The target is UPF0235 protein CMJ48_09135 from a Planctomycetaceae bacterium.

Target sequence: MLNLEATQAGAVLPVRAQPKARKNGVTGTHDGRLRVAVTQAPEKGKANAAIVKLLAKQLKLKASQVSLVAGETSPRKKFLIEGVSLEAVRKRVEELLS

Starting nanobody binder, numbered sequentially rather than by an antibody scheme: QVQLVESGGGLVQAGGSLRLSCAASGATLSFVKRTWFRQAPGKEREFVAAVYSSGGSTTYLPSVKGRFTISRDNAKNTVYLQMSSLKPEDTAVYYCGGVAVDYGDGLEVFIYWGQGTQVTVSS

All structures and binding outcomes here are computed, not measured.

A variant of the binder changes Y to S at position 52, S to R at 54 and S to G at 57, all in CDR2. S54 hydrogen-bonds to target N48 and rests against E72, Y52 grazes target A63 and V66, and S57 grazes A49. What outcome would you anticipate?

Result: A large predicted decline. No reliable pose emerges, so the replacements cannot be judged separately. The parent, meaning the best design so far, remains the starting sequence.

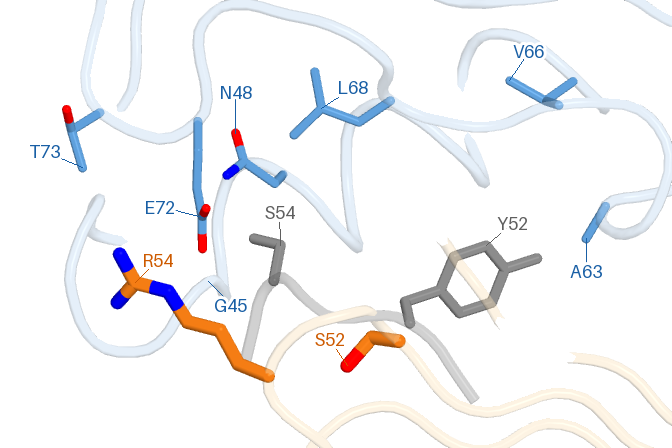
Binder S to R at 54 and Y to S at 52, overlaid on the parent's pose near target N48, A63, V66 and E72, with old side chains gray, new ones orange and target residues blue. Here and below, any dashes link polar atoms that lie close in one sampled model; the text counts only contacts that most of the models share.

What is the verdict on S to N at position 54, L to P at 107 and I to V at 111? In CDR3, L107 lies against target K78, and I111 against A9 and E82.

Result: Strongly detrimental in the prediction, with no dependable pose. Proline may distort CDR3, but its effect is not isolated.

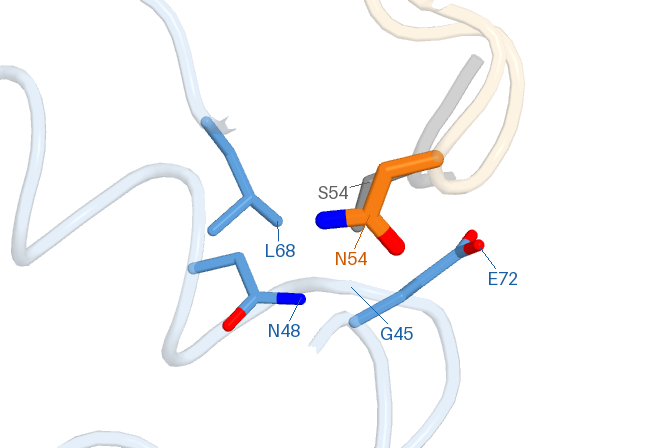
Binder S to N at 54, near target N48 and E72.

After S to T at position 57, L to T at 107 and I to T at 111, does the binder bind more or less avidly? The old residues lie by target A49, K78 and A9/E82, respectively.

Result: Less avidly, the model suggests, and its placement is uncertain. Smaller, more polar side chains may weaken the packing of CDR3.

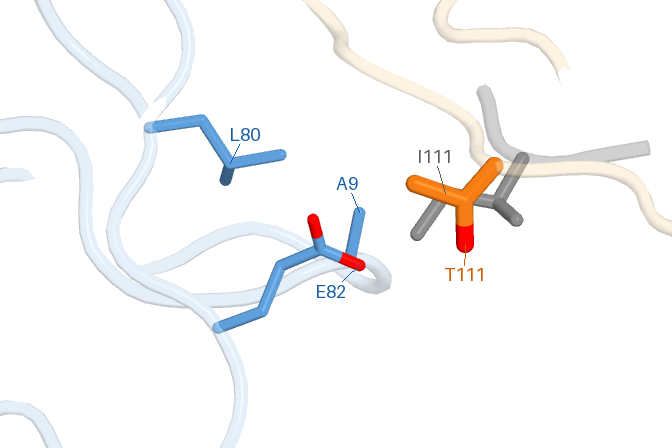
Binder I to T at 111, near target A9, L80 and E82.

Would binding suffer with Y to W at position 52, G to D at 55 and A to G at 100? Y52 skims target A63 and V66, G55 skims K44, G45 and E72, and A100 has no stable contact.

Result: Yes, predicted binding suffers. Without a trustworthy pose, the cause is unclear.

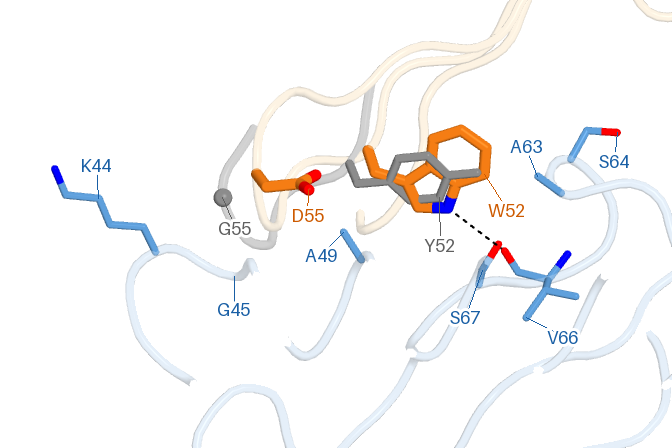
Binder Y to W at 52 and G to D at 55, near target K44, G45, A63 and V66.

What would you anticipate from V to W at position 32, S to D at 57 and I to Y at 111? V32, in CDR1, brushes target L68 and V69, S57 brushes A49, and I111 meets A9 and E82.

Result: A steep predicted decline, with no settled pose. The larger rings could crowd the interface, though the new charge may also matter.

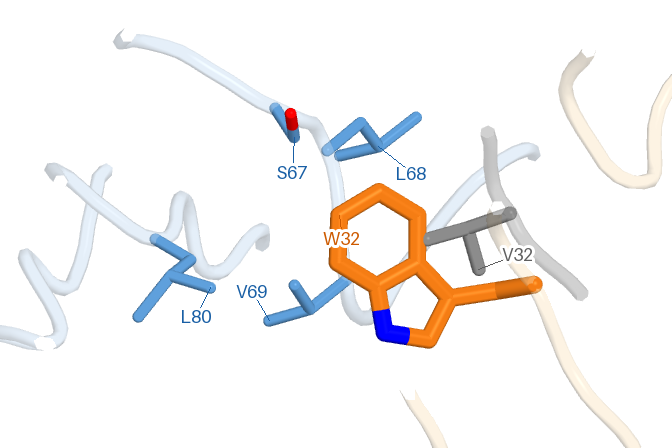
Binder V to W at 32, near target S67, L68 and V69.

What is the verdict on Y to W at position 52 alone, where the tyrosine only just reaches target A63 and V66?

Result: Highly beneficial in the prediction, and this variant becomes the parent. W52 packs against target V52, A63, S64 and S67 and hydrogen-bonds to the backbone of V66. The broader indole ring probably fills space that tyrosine leaves open, while its NH offers a donor to the backbone. The earlier decline with W52 therefore seems to involve its companion replacements.

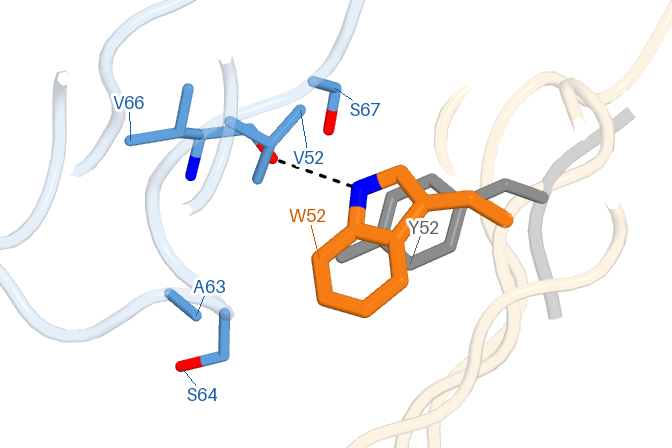
Binder Y to W at 52, near target V52, A63, S64, V66 and S67.

After S to V at position 54, V to I at 99 and I to R at 111, is binding more or less avid? S54 now hydrogen-bonds to target N48 and E72, V99 grazes S67, L80 and E82, and I111 rests on A9 and E82.

Result: Apparently neither; predicted binding looks unchanged, and the parent stays. I99 packs against target L80 and E82, while R111 forms a salt bridge with E82 and hydrogen bonds with Q8 and A9. V54 still touches E72 but loses serine's hydrogen bonds, so gains and losses may cancel.

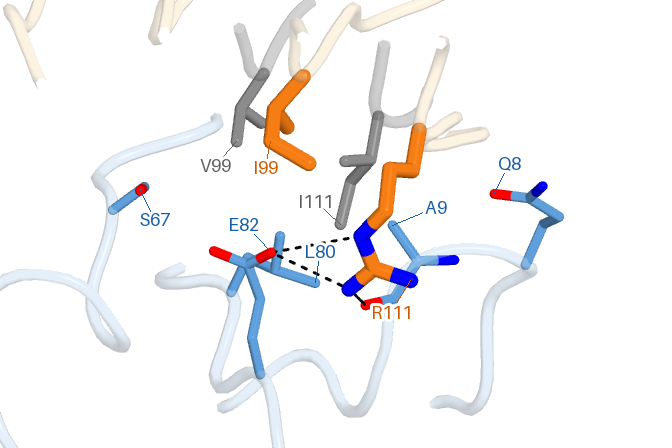
Binder I to R at 111 and V to I at 99, near target Q8, A9, L80 and E82.

Would binding suffer with K to R at position 33? This CDR1 lysine hydrogen-bonds to target S67 and the backbone of S64, and forms a salt bridge with E82.

Result: Yes, severely, according to the model. R33 makes the same interactions, so the contacts do not explain the loss. Its bulkier tip may fit less comfortably.

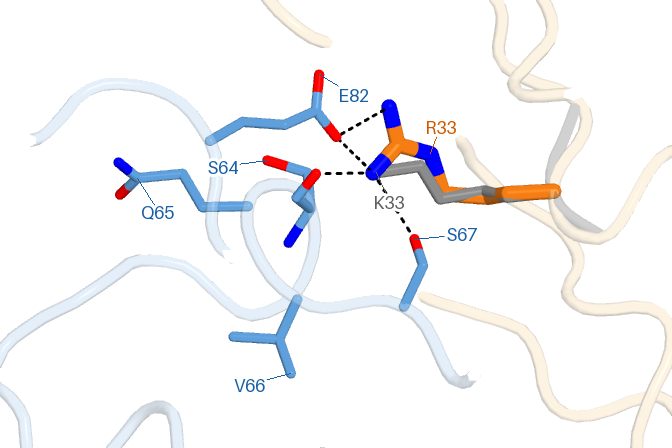
Binder K to R at 33, near target S64, S67 and E82.

What would you anticipate from S to A at position 54, G to Y at 55 and F to R at 110? S54 bonds to target N48 and E72, G55 skims K44 and G45, and F110 has no lasting contact.

Result: A large predicted decline. Y55 packs against target G45 and N48, and R110 grazes A9, but the hydrogen bonds at binder position 54 vanish and I111 loses touch with target E82. Added bulk apparently fails to make up for these losses.

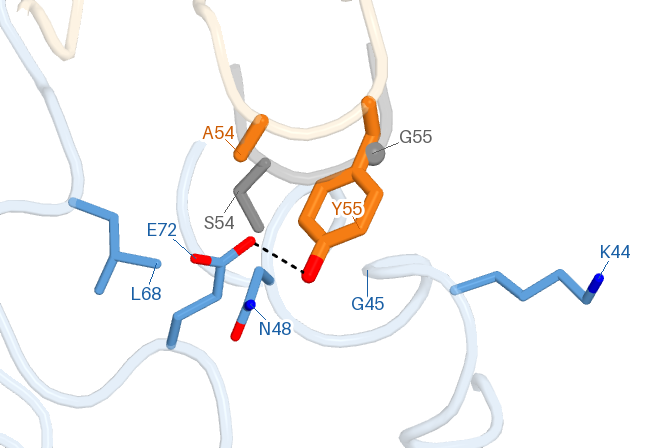
Binder G to Y at 55 and S to A at 54, near target G45, N48 and E72.

What is the verdict on F to S at position 110, where the ring makes no consistent contact with the target?

Result: Neutral in the prediction, so the parent stays. Serine makes no stable contact either, and binder Y103 slips off target A70. The ring seems dispensable.

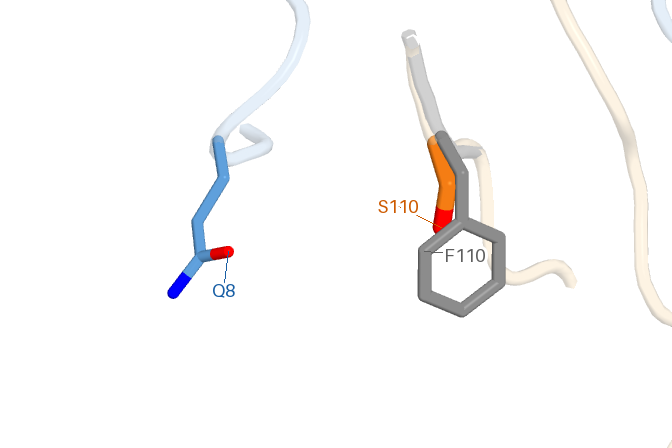
Binder F to S at 110, near target Q8.

After V to I at position 32, W to F at 52 and I to F at 111, is binding more or less avid? V32 brushes target S67 to V69, W52 sits against V52, A63, S64, V66 and S67, and I111 meets A9 and E82.

Result: Much less avid, the model indicates, with no reliable pose. Phenylalanine lacks tryptophan's breadth and NH, making position 52 a plausible but unproven cause.

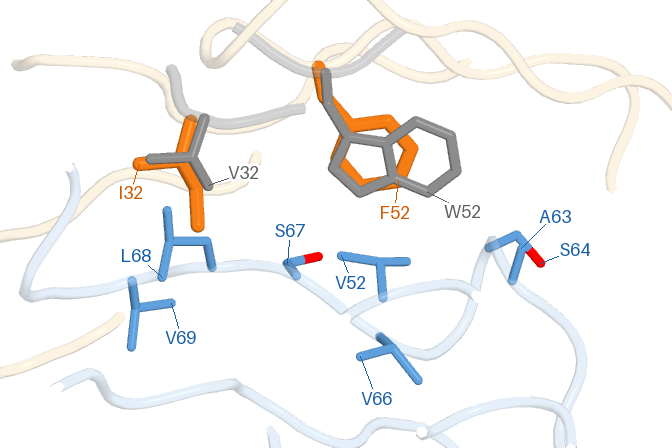
Binder W to F at 52 and V to I at 32, near target V52, A63, V66 and V69.

Would binding suffer with A to G at position 100, a residue with no regular target contact?

Result: No, it is predicted to hold steady, and the parent stays. Glycine makes no contact either. This casts suspicion on G to D at 55 in the earlier variant that combined both with W52.

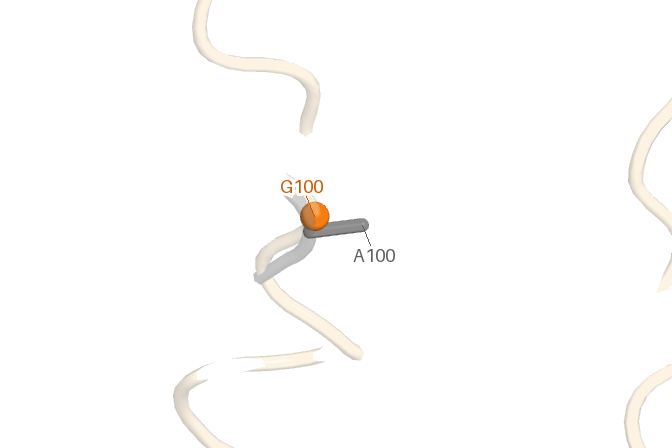
Binder A to G at 100, with no target residue close enough to draw.

What would you anticipate from F to W at position 110, where phenylalanine does not steadily engage the target?

Result: Essentially no predicted change, so the parent stays. W110 reaches target Q8, and binder V99 settles against L80. With serine and tryptophan both tolerated, side-chain size here seems to matter little.

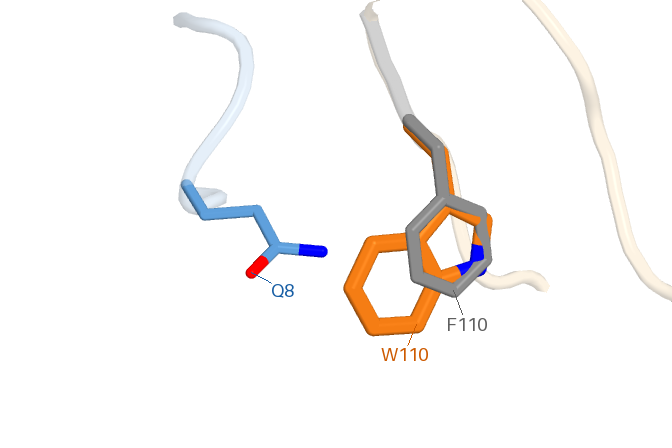
Binder F to W at 110, near target Q8.

What is the verdict on K to L at position 33, G to L at 55 and V to L at 99? K33 bonds to target S64, S67 and E82, G55 skims K44 and G45, and V99 grazes S67, L80 and E82.

Result: Strongly detrimental in the prediction, with no credible pose. Leucine cannot supply lysine's hydrogen bonds or salt bridge, a likely cost, though the other replacements may contribute.

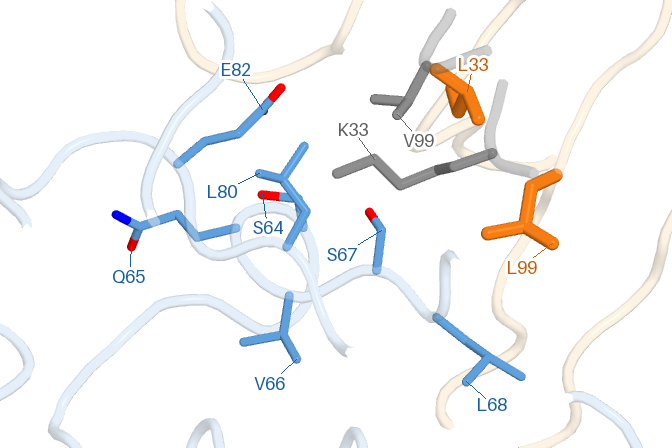
Binder K to L at 33 and V to L at 99, near target S64, S67, L80 and E82.

After Y to S at position 103, is binding more or less avid? Y103 lies against target V69 and A70 and hydrogen-bonds to the V69 backbone.

Result: Apparently neither; computed binding is about the same, and the parent stays. S103 keeps none of those contacts, which suggests they contribute little overall.

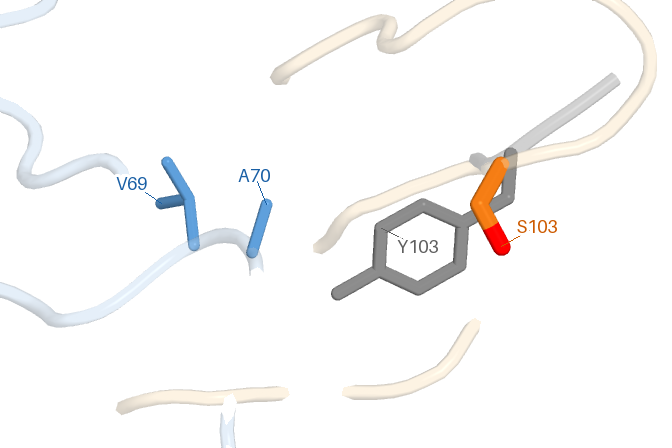
Binder Y to S at 103, near target V69 and A70.

Would binding suffer with V to I at position 99, D to G at 105 and I to R at 111? V99 brushes target S67, L80 and E82, D105 has no stable contact, and I111 rests on A9 and E82.

Result: No, predicted binding improves, and this variant becomes the parent. I99 packs against target L80 and E82. R111 keeps the packing on A9, hydrogen-bonds to its backbone and pairs with the negative charge of E82, while G105 makes no steady contact. The earlier variant with I99 and R111 was neutral, so keeping S54, introducing G105, or both may make the difference.

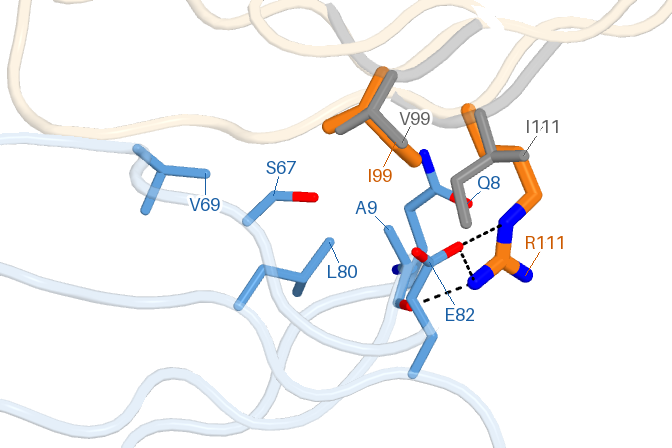
Binder I to R at 111 and V to I at 99, near target A9, L80 and E82.

What would you anticipate from V to P at position 101, where valine packs against target V69?

Result: Essentially no predicted change, so the parent stays. P101 only brushes target V69 and binder L107 loses contact with it, but binder V32 now packs there, perhaps compensating.

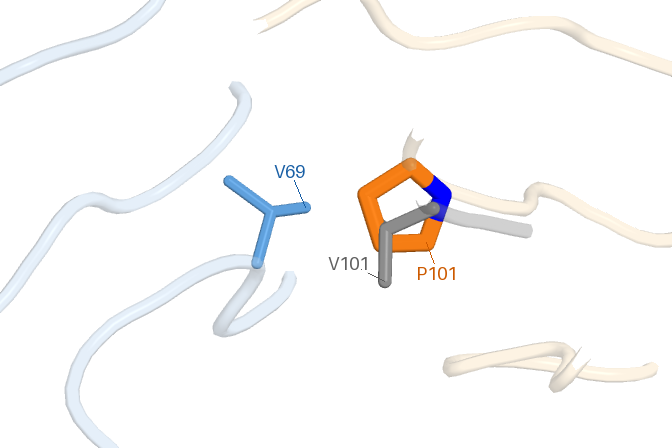
Binder V to P at 101, near target V69.

What is the verdict on L to T at position 107, F to L at 110 and R to G at 111? L107 rests on target V69 and K78, F110 has no lasting contact, and R111 engages A9 and E82.

Result: Strongly detrimental in the prediction. T107 loses leucine's contacts, and G111 gives up the salt bridge and the hold on target A9, making only a backbone hydrogen bond to Q8. L110 also touches Q8. Since position 110 tolerates varied residues, the losses at 107 and 111 are the likelier causes.

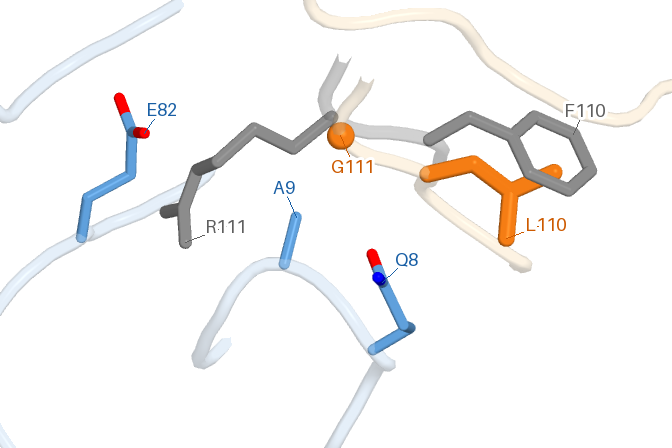
Binder R to G at 111 and F to L at 110, near target Q8, A9 and E82.

The best design overall carries Y to W at position 52, V to I at 99, D to G at 105 and I to R at 111. It is predicted to bind far better than the starting design, with moderate confidence in the modelled interface.

Final sequence: QVQLVESGGGLVQAGGSLRLSCAASGATLSFVKRTWFRQAPGKEREFVAAVWSSGGSTTYLPSVKGRFTISRDNAKNTVYLQMSSLKPEDTAVYYCGGIAVDYGGGLEVFRYWGQGTQVTVSS

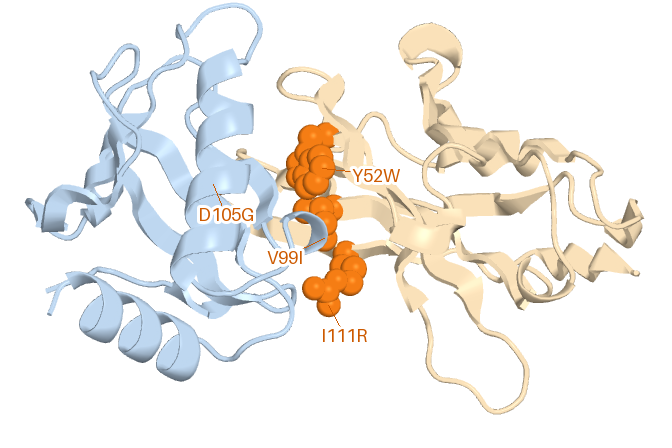
The final complex, with the target pale blue, the binder pale orange and side chains that differ from the start as orange spheres.

Against this target, the predictions most clearly favor two binder residues. One is tryptophan at 52, covering target V52, A63, S64 and S67 and bonding to the V66 backbone. The other is lysine at 33, linking target S64, S67 and E82, where even arginine fares much worse.

On less direct evidence, they favor a small hydrogen-bonding serine at 54, facing target N48 and E72, and arginine at 111, facing A9 and E82. Aliphatic side chains at binder positions 99, 107 and 109 cover the target patch of A9, V69, K78 and L80, and binder F47 rests on target S64, although 47 and 109 are never varied. Positions 100, 101, 103 and 110 tolerate the single replacements tried.

The predictions argue against replacing K33 or shrinking W52. Variants that replace G55 or L107 also consistently decline, though always with other replacements present. Extra contacts alone do not guarantee better predicted binding.